Our target is LSm3, a U6 snRNA-associated Sm-like protein: MADEVEQQPPTNTVEEPLDLIRLSLDERIYVKMRNDRELRGRLHAYDQHLNMILGDVEETVTTVEIDEETYEELYKSTKRNIPMLFVRGDGVVLVAPPLRVG

Our starting binder is a nanobody, numbered sequentially rather than by an antibody scheme: EVQLVESGGGLVQPGGSLRLSCAASGRTYSIELMAWYRQAPGKGRELVAGILNSSGTFYADSVKGRFTISRDNAKNTLYLQMNSLRPEDTAVYYCVALDSKDSDDLREASDDFDYWGQGTLVTVSS

Modelled complex:
Amino acid sequence: MADEVEQQPPTNTVEEPLDLIRLSLDERIYVKMRNDRELRGRLHAYDQHLNMILGDVEETVTTVEIDEETYEELYKSTKRNIPMLFVRGDGVVLVAPPLRVG
Amino acid sequence: EVQLVESGGGLVQPGGSLRLSCAASGRTYSIELMAWYRQAPGKGRELVAGILNSSGTFYADSVKGRFTISRDNAKNTLYLQMNSLRPEDTAVYYCVALDSKDSDDLREASDDFDYWGQGTLVTVSS
Repeated sequence: MADEVEQQPPTNTVEEPLDLIRLSLDERIYVKMRNDRELRGRLHAYDQHLNMILGDVEETVTTVEIDEETYEELYKSTKRNIPMLFVRGDGVVLVAPPLRVG
Repeated sequence: EVQLVESGGGLVQPGGSLRLSCAASGRTYSIELMAWYRQAPGKGRELVAGILNSSGTFYADSVKGRFTISRDNAKNTLYLQMNSLRPEDTAVYYCVALDSKDSDDLREASDDFDYWGQGTLVTVSS
């Protein structure tokens, strides 16, 4: 019986956070920072400490205001574009494939 | 304090190769990112290639497949191997470094480098 290689060699491509990031090289990626800042950009490079170089970045900062009369939460978003951004891994909360705008 | 000194520039024919070197000295242990920028006559500076301290490399689309960035940690030296050179690669090439000590979680890499070398001229012409 011929034993072809059945297992998928990149067994850790789905289960490890760094493997998800590796698959995102040269692709757009979502990064949430610890200071209520969200980044969507092209992942140019990363290292094992989650330091990253992102390009064509859309930075979104969301603030919350409380309506004094209704006590409703009002969310405001401010966006800016950054051509190239160095991200320190210490500040990263979450990394994911980008979702569609929305 | 970190000092960066480039070398290896010169005149080369189209299709030729050069290797640039950037010797880093001083308190280099906190450098997180080193990169090469270039500035052609009459143009702005543009990123060529970069390397994160621990391993990740990145390249401008215009040089992918032709240039290779590398680092010799024992010598604190950054290299740029440039192959298949073209006239449009003519520029002054700058070595740059980003110090991660005390830095914010986010740094704009295009204009927020802590250290810059003096530059080395590469001329590609027949």

Nothing here is measured; structures and binding effects alike are computational predictions.

The nanobody lies across the target's strands. Leu52 and Phe58 of its CDR2 cover target Ala45 and Ile53, while CDR1 leans on target Phe86. CDR3 pairs with the target backbone at Met84, Phe86 and Arg88. This is our working design until a mutant displaces it.

Would a mutant with L52N, F58V and D105Q outcompete the working design? No, it is predicted to lose badly. Binder Leu52 and Phe58 both pack against target Ile53, and binder Asp105 forms a salt bridge with target Arg34. The mutant cannot be placed reliably, but giving up nonpolar surface and a charge could explain the loss.

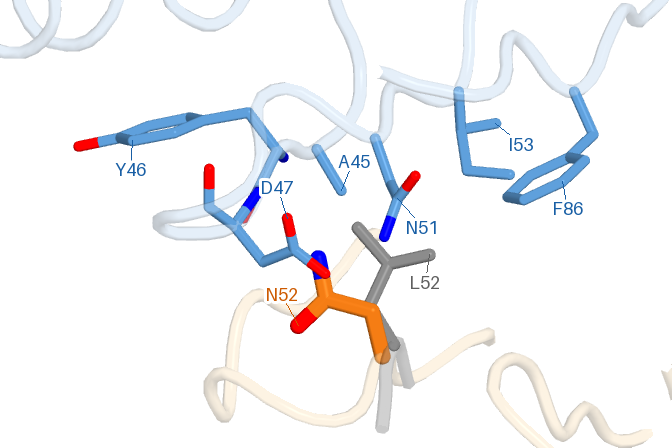
L52N laid onto the earlier pose, with the old side chain gray, the new one orange and target residues, including Tyr46 and Ile53, blue. The close-ups each come from a single predicted structure, whose polar contacts are dashed; some don't hold up in repeat predictions, and the text doesn't count them.

Which way do S55G, L98A and L106G shift affinity? Downward; predicted affinity drops. Binder Ser55 only grazes the target, but Leu98 rests on target Phe86, and Leu106 nestles among target Met33, Leu39, Leu85 and Val87. No dependable pose emerges, so we can only infer that trimming the leucines leaves these greasy surfaces uncovered.

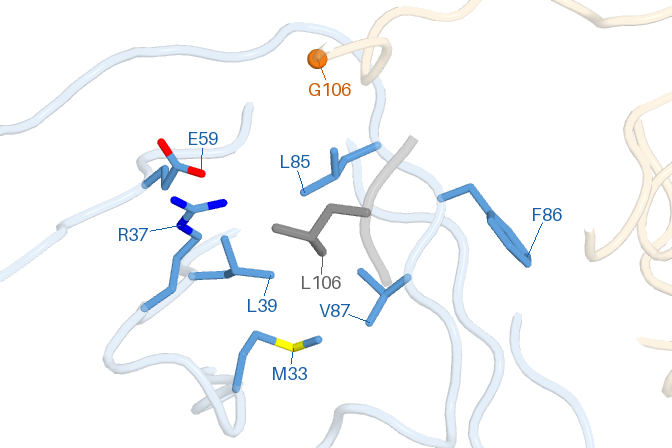
L106G laid onto the earlier pose, near target Met33, Leu39, Leu85 and Val87.

Does the nanobody bind better with E32Y, L52K and A109F? No, predicted binding is far worse. Lysine brings a charge where binder Leu52 covers target Ala45 and Ile53, and the new rings may crowd target Phe86 and Met84. Without a trustworthy pose, either explanation remains open.

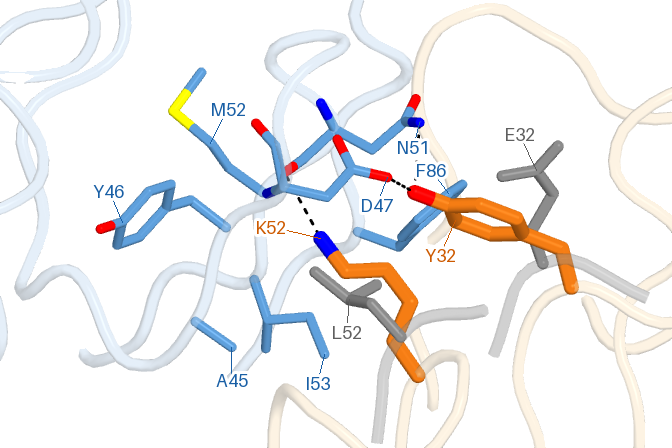
L52K and E32Y, near target Ala45, Ile53 and Phe86.

Would a mutant carrying E32I, S100L and R107N win a contest with the working design? Yes, it is expected to. Binder Ile32 keeps glutamate's contact with target Phe86, and Leu100 trades a backbone hydrogen bond to target Arg88 for packing on that same ring, which probably prefers nonpolar neighbours. Binder Asn107 loses arginine's hold on Phe86, and the pose shifts. All three substitutions carry forward.

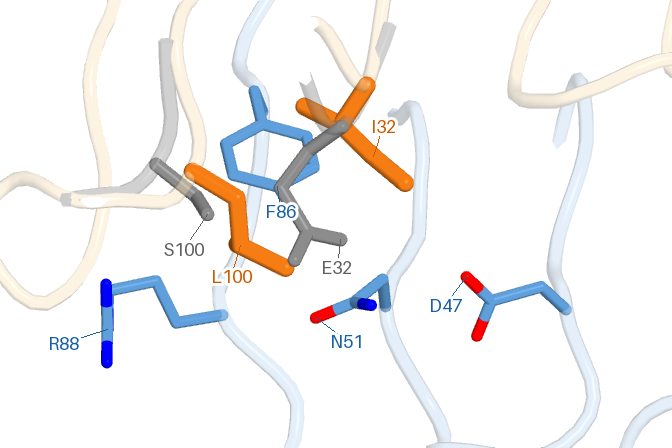
E32I and S100L, near target Phe86 and Arg88.

Where does affinity go with L52W, N53K and E108T? It is predicted to fall steeply. Binder Glu108 scarcely meets the target at this stage, but Asn53 hydrogen-bonds to target Asp47, beside the patch under binder Leu52. Lysine might seem a good partner for aspartate, yet it may miss that bond, and tryptophan may be too bulky. The mutant's placement is uncertain.

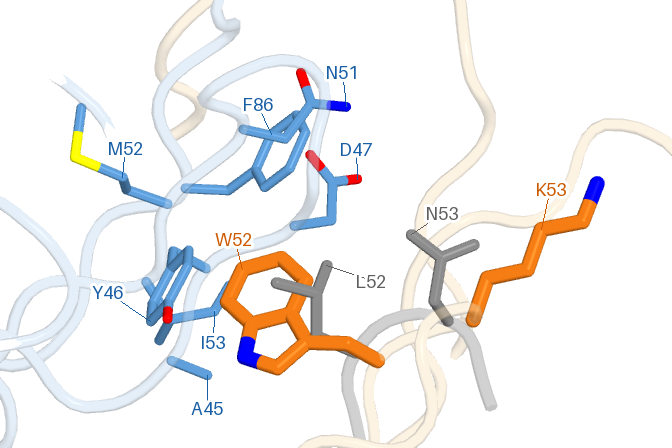
L52W and N53K laid onto the earlier pose, near target Tyr46, Asp47 and Ile53.

Is binding stronger with L33I, S103I and A109M? Yes, it is predicted to be. Where binder Ala109 hardly reached the target, flexible Met109 spreads over target Ile53, Met84, Leu85 and Phe86. Binder Ile33 and Ile103 both gain contact with Phe86, and Ile103 adds a backbone hydrogen bond to target Arg88. Broader nonpolar coverage in a shifted pose plausibly explains the gain, and this becomes the working design.

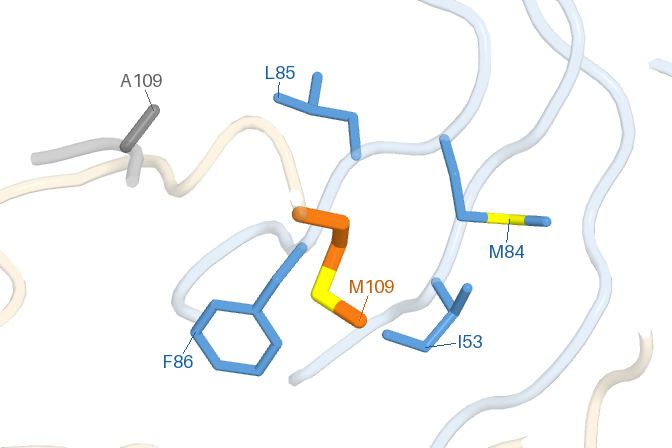
A109M, with the old binder laid onto the new pose, near target Ile53, Met84, Leu85 and Phe86.

Would the E108D, M109L and D111E mutant outcompete it? Plausibly not; the predictions are evenly matched. Binder Asp108 keeps target Ile82 but loses the salt bridge to Arg80. Binder Leu109 gives up target Ile53 but pairs with the backbone of Met84, while position 111 stays off the interface. These conservative changes may balance out, and we leave them behind.

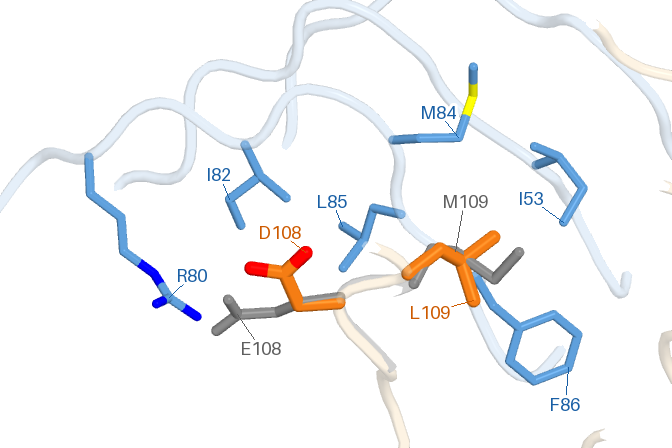
M109L and E108D, near target Arg80, Ile82 and Met84.

In which direction do L52S, N107V and E108Q move affinity? Sharply downward, by prediction, with no reliable pose. Small, polar serine probably cannot replace binder Leu52, which now also reaches target Asn51 and Met52. Glutamine cannot keep the salt bridge to target Arg80, and valine may disturb the backbone pairing of binder Asn107 with target Phe86.

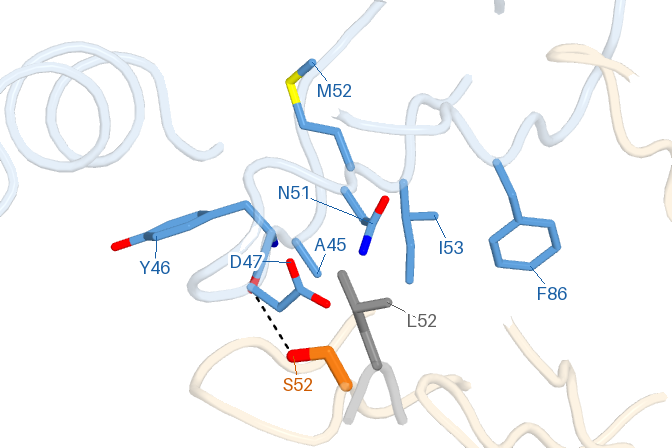
L52S, near target Tyr46, Asn51, Met52 and Ile53.

Does the nanobody hold on better with I103F, D105Y and E108F? No, computed binding is about the same. Binder Tyr105 settles against target Arg37, Leu39, Leu85 and Val87, and binder Phe108 trades a salt bridge for packing around target Met84. However, binder Phe103, Leu52 and Leu100 all loosen their grip on target Phe86. New contacts seem merely to replace old ones, so the working design stands.

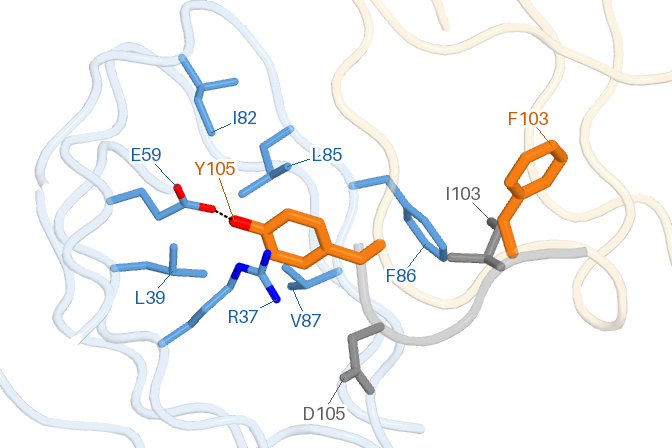
D105Y and I103F, near target Arg37, Leu39, Leu85 and Phe86.

Would a mutant with I32V, L52V and F58S beat the working design? No, it is expected to lose by a wide margin. Each substitution shrinks a binder side chain that packs on the target: Ile32 on Phe86, Leu52 around Ile53, and Phe58 on His44 and Ile53. Lost reach is a reasonable guess, though no convincing pose confirms it.

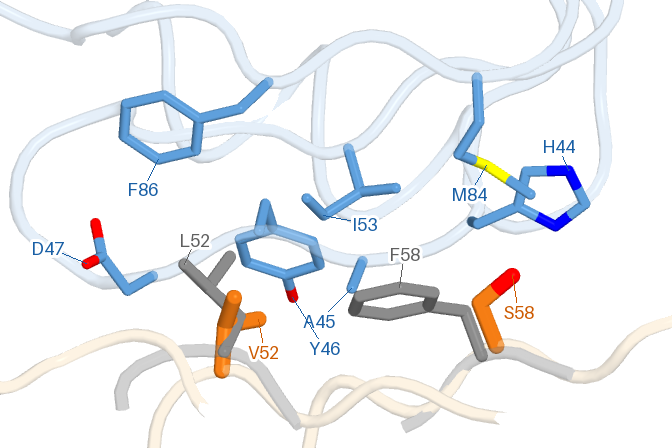
L52V and F58S laid onto the earlier pose, near target His44, Ala45 and Ile53.

What happens to affinity with S55R, F58D and I103L? Predicted affinity plunges, and the pose is unresolved. Binder Ser55 has no lasting contact to lose, and leucine keeps position 103 nonpolar. Suspicion therefore falls on aspartate, which puts a charge where the binder's Phe58 ring covers target His44 and Ile53, although its effect is not isolated.

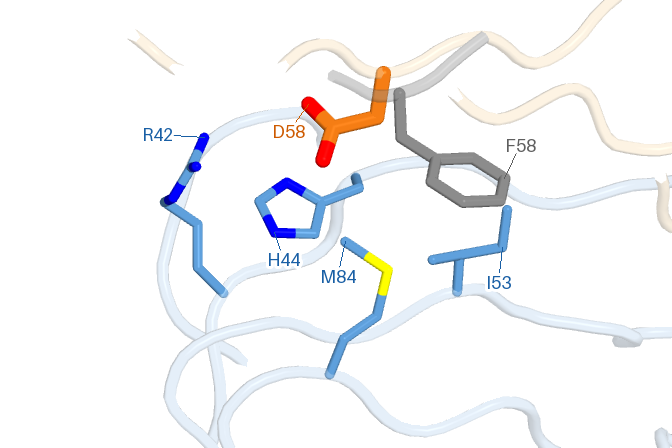
F58D, near target Arg42, His44, Ile53 and Met84.

Is the target bound better with Y29S, D102G and D104V? Yes, modelled binding improves. The binder's two aspartates made little or no contact. Now Gly102 pairs with the backbone of target Arg88, and Val104 both pairs with and packs on target Phe86. Glycine's flexibility and valine's taste for strands may help CDR3 realign, with binder Ile103 moving onto target Met33 and Leu85. Position 29 makes no steady contact either way. We keep all three.

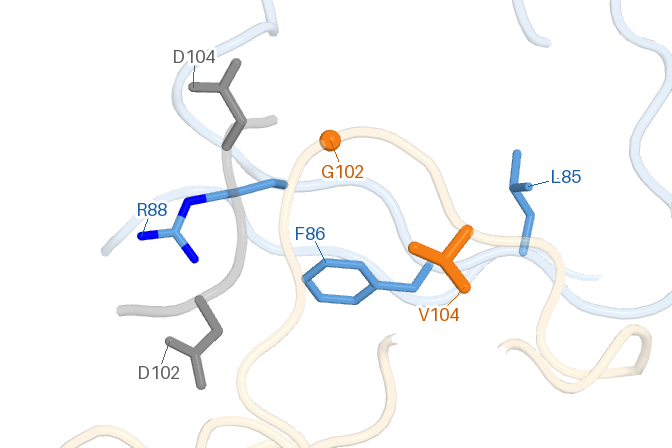
D104V and D102G, with the old binder laid onto the new pose, near target Leu85, Phe86 and Arg88.

Would the F58L, L100K and G102R mutant outcompete this working design? No, it is predicted to trail far behind. Binder Arg102 keeps the backbone pairing and even adds a salt bridge to target Asp90. But binder Leu58 no longer reaches target Met84, and Lys100 loses the packing on target Phe86. The new charge pair apparently cannot repay the lost nonpolar contact.

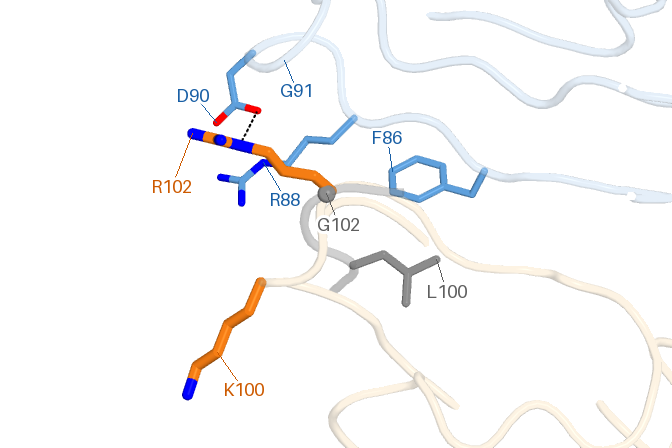
G102R and L100K, near target Phe86, Arg88 and Asp90.

Which way does affinity move with L52V, I103L and V104D? Far downward, in the prediction. Binder Val52 keeps target Ile53 but lets go of Ala45, Tyr46, Asn51 and Met52. As the pose shifts, binder Leu103 moves from target Met33 and Leu85 to Phe86, and binder positions 102 and 104 lose their backbone pairing. Both loops probably share the blame.

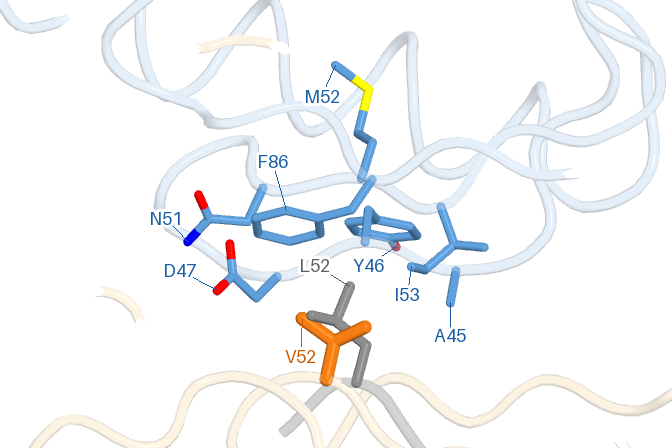
L52V, near target Ala45, Tyr46, Asp47 and Ile53.

Does binding improve with I33V, N53S and K101Y? No, it is predicted to stay about level. Binder Val33 still touches target Phe86, and Ser53 preserves the hydrogen bond to target Asp47, so both seem adequate stand-ins. Binder Tyr101 packs on target Arg88, which lysine only brushed, without evident net benefit. The working design is unchanged.

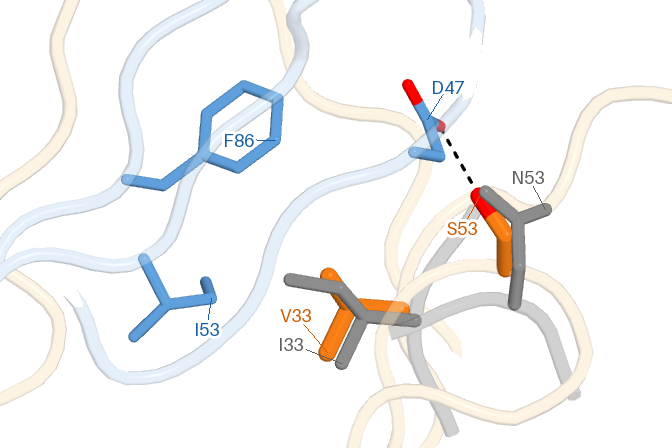
N53S and I33V, near target Asp47, Ile53 and Phe86.

Would a mutant with I33L, N53A and I103A win the target from the working design? No, we expect it to lose heavily. Leucine restores the starting residue at binder position 33, beside target Phe86. The alanines remove a polar partner for target Asp47 and most of the side chain covering target Met33 and Leu85. They are the likelier culprits, though there is no firm pose to inspect.

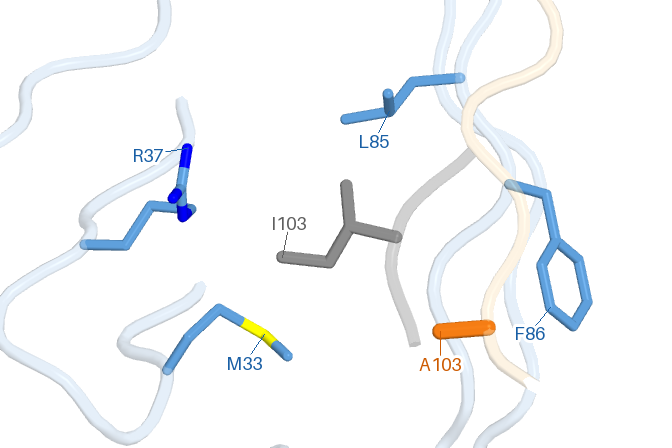
I103A laid onto the earlier pose, near target Met33 and Leu85.

The best design overall thus carries Y29S, E32I, L33I, S100L, D102G, S103I, D104V, R107N and A109M: EVQLVESGGGLVQPGGSLRLSCAASGRTSSIIIMAWYRQAPGKGRELVAGILNSSGTFYADSVKGRFTISRDNAKNTLYLQMNSLRPEDTAVYYCVALDLKGIVDLNEMSDDFDYWGQGTLVTVSS

It is predicted to bind far better than the start, with moderate confidence in its modelled interface.

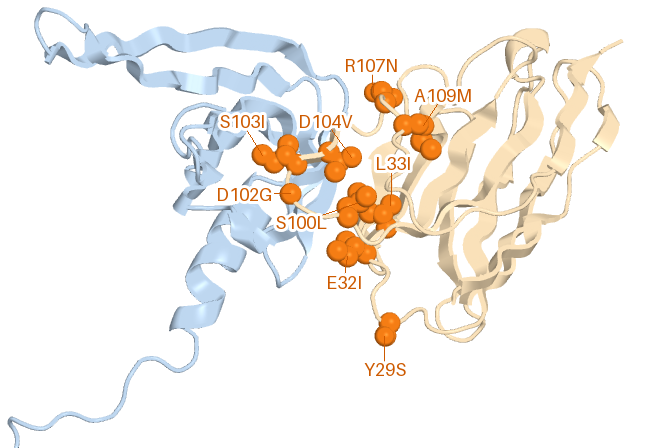
The whole final complex, with the target pale blue, the binder pale orange and side chains that differ from the start as orange spheres.

So what does this target want? The predictions favor nonpolar cover for its strands. In the binder's CDR2, that means Leu52 over target Ala45, Tyr46 and Ile53, and Phe58 over target Ile53 and Met84. Every mutant altering either fares far worse, though always alongside other substitutions. Binder position 53 suits a small hydrogen-bonding partner for target Asp47, such as asparagine or serine.

The predictions also favor aliphatic side chains at binder positions 32, 33, 100 and 104 around target Phe86, and isoleucine at 103 against target Met33 and Leu85. Binder Gly102, Val104 and Leu106 supply backbone pairing with target Arg88, Phe86 and Met84. They argue against shrinking or charging the main nonpolar anchors, and against trading their packing for a salt bridge.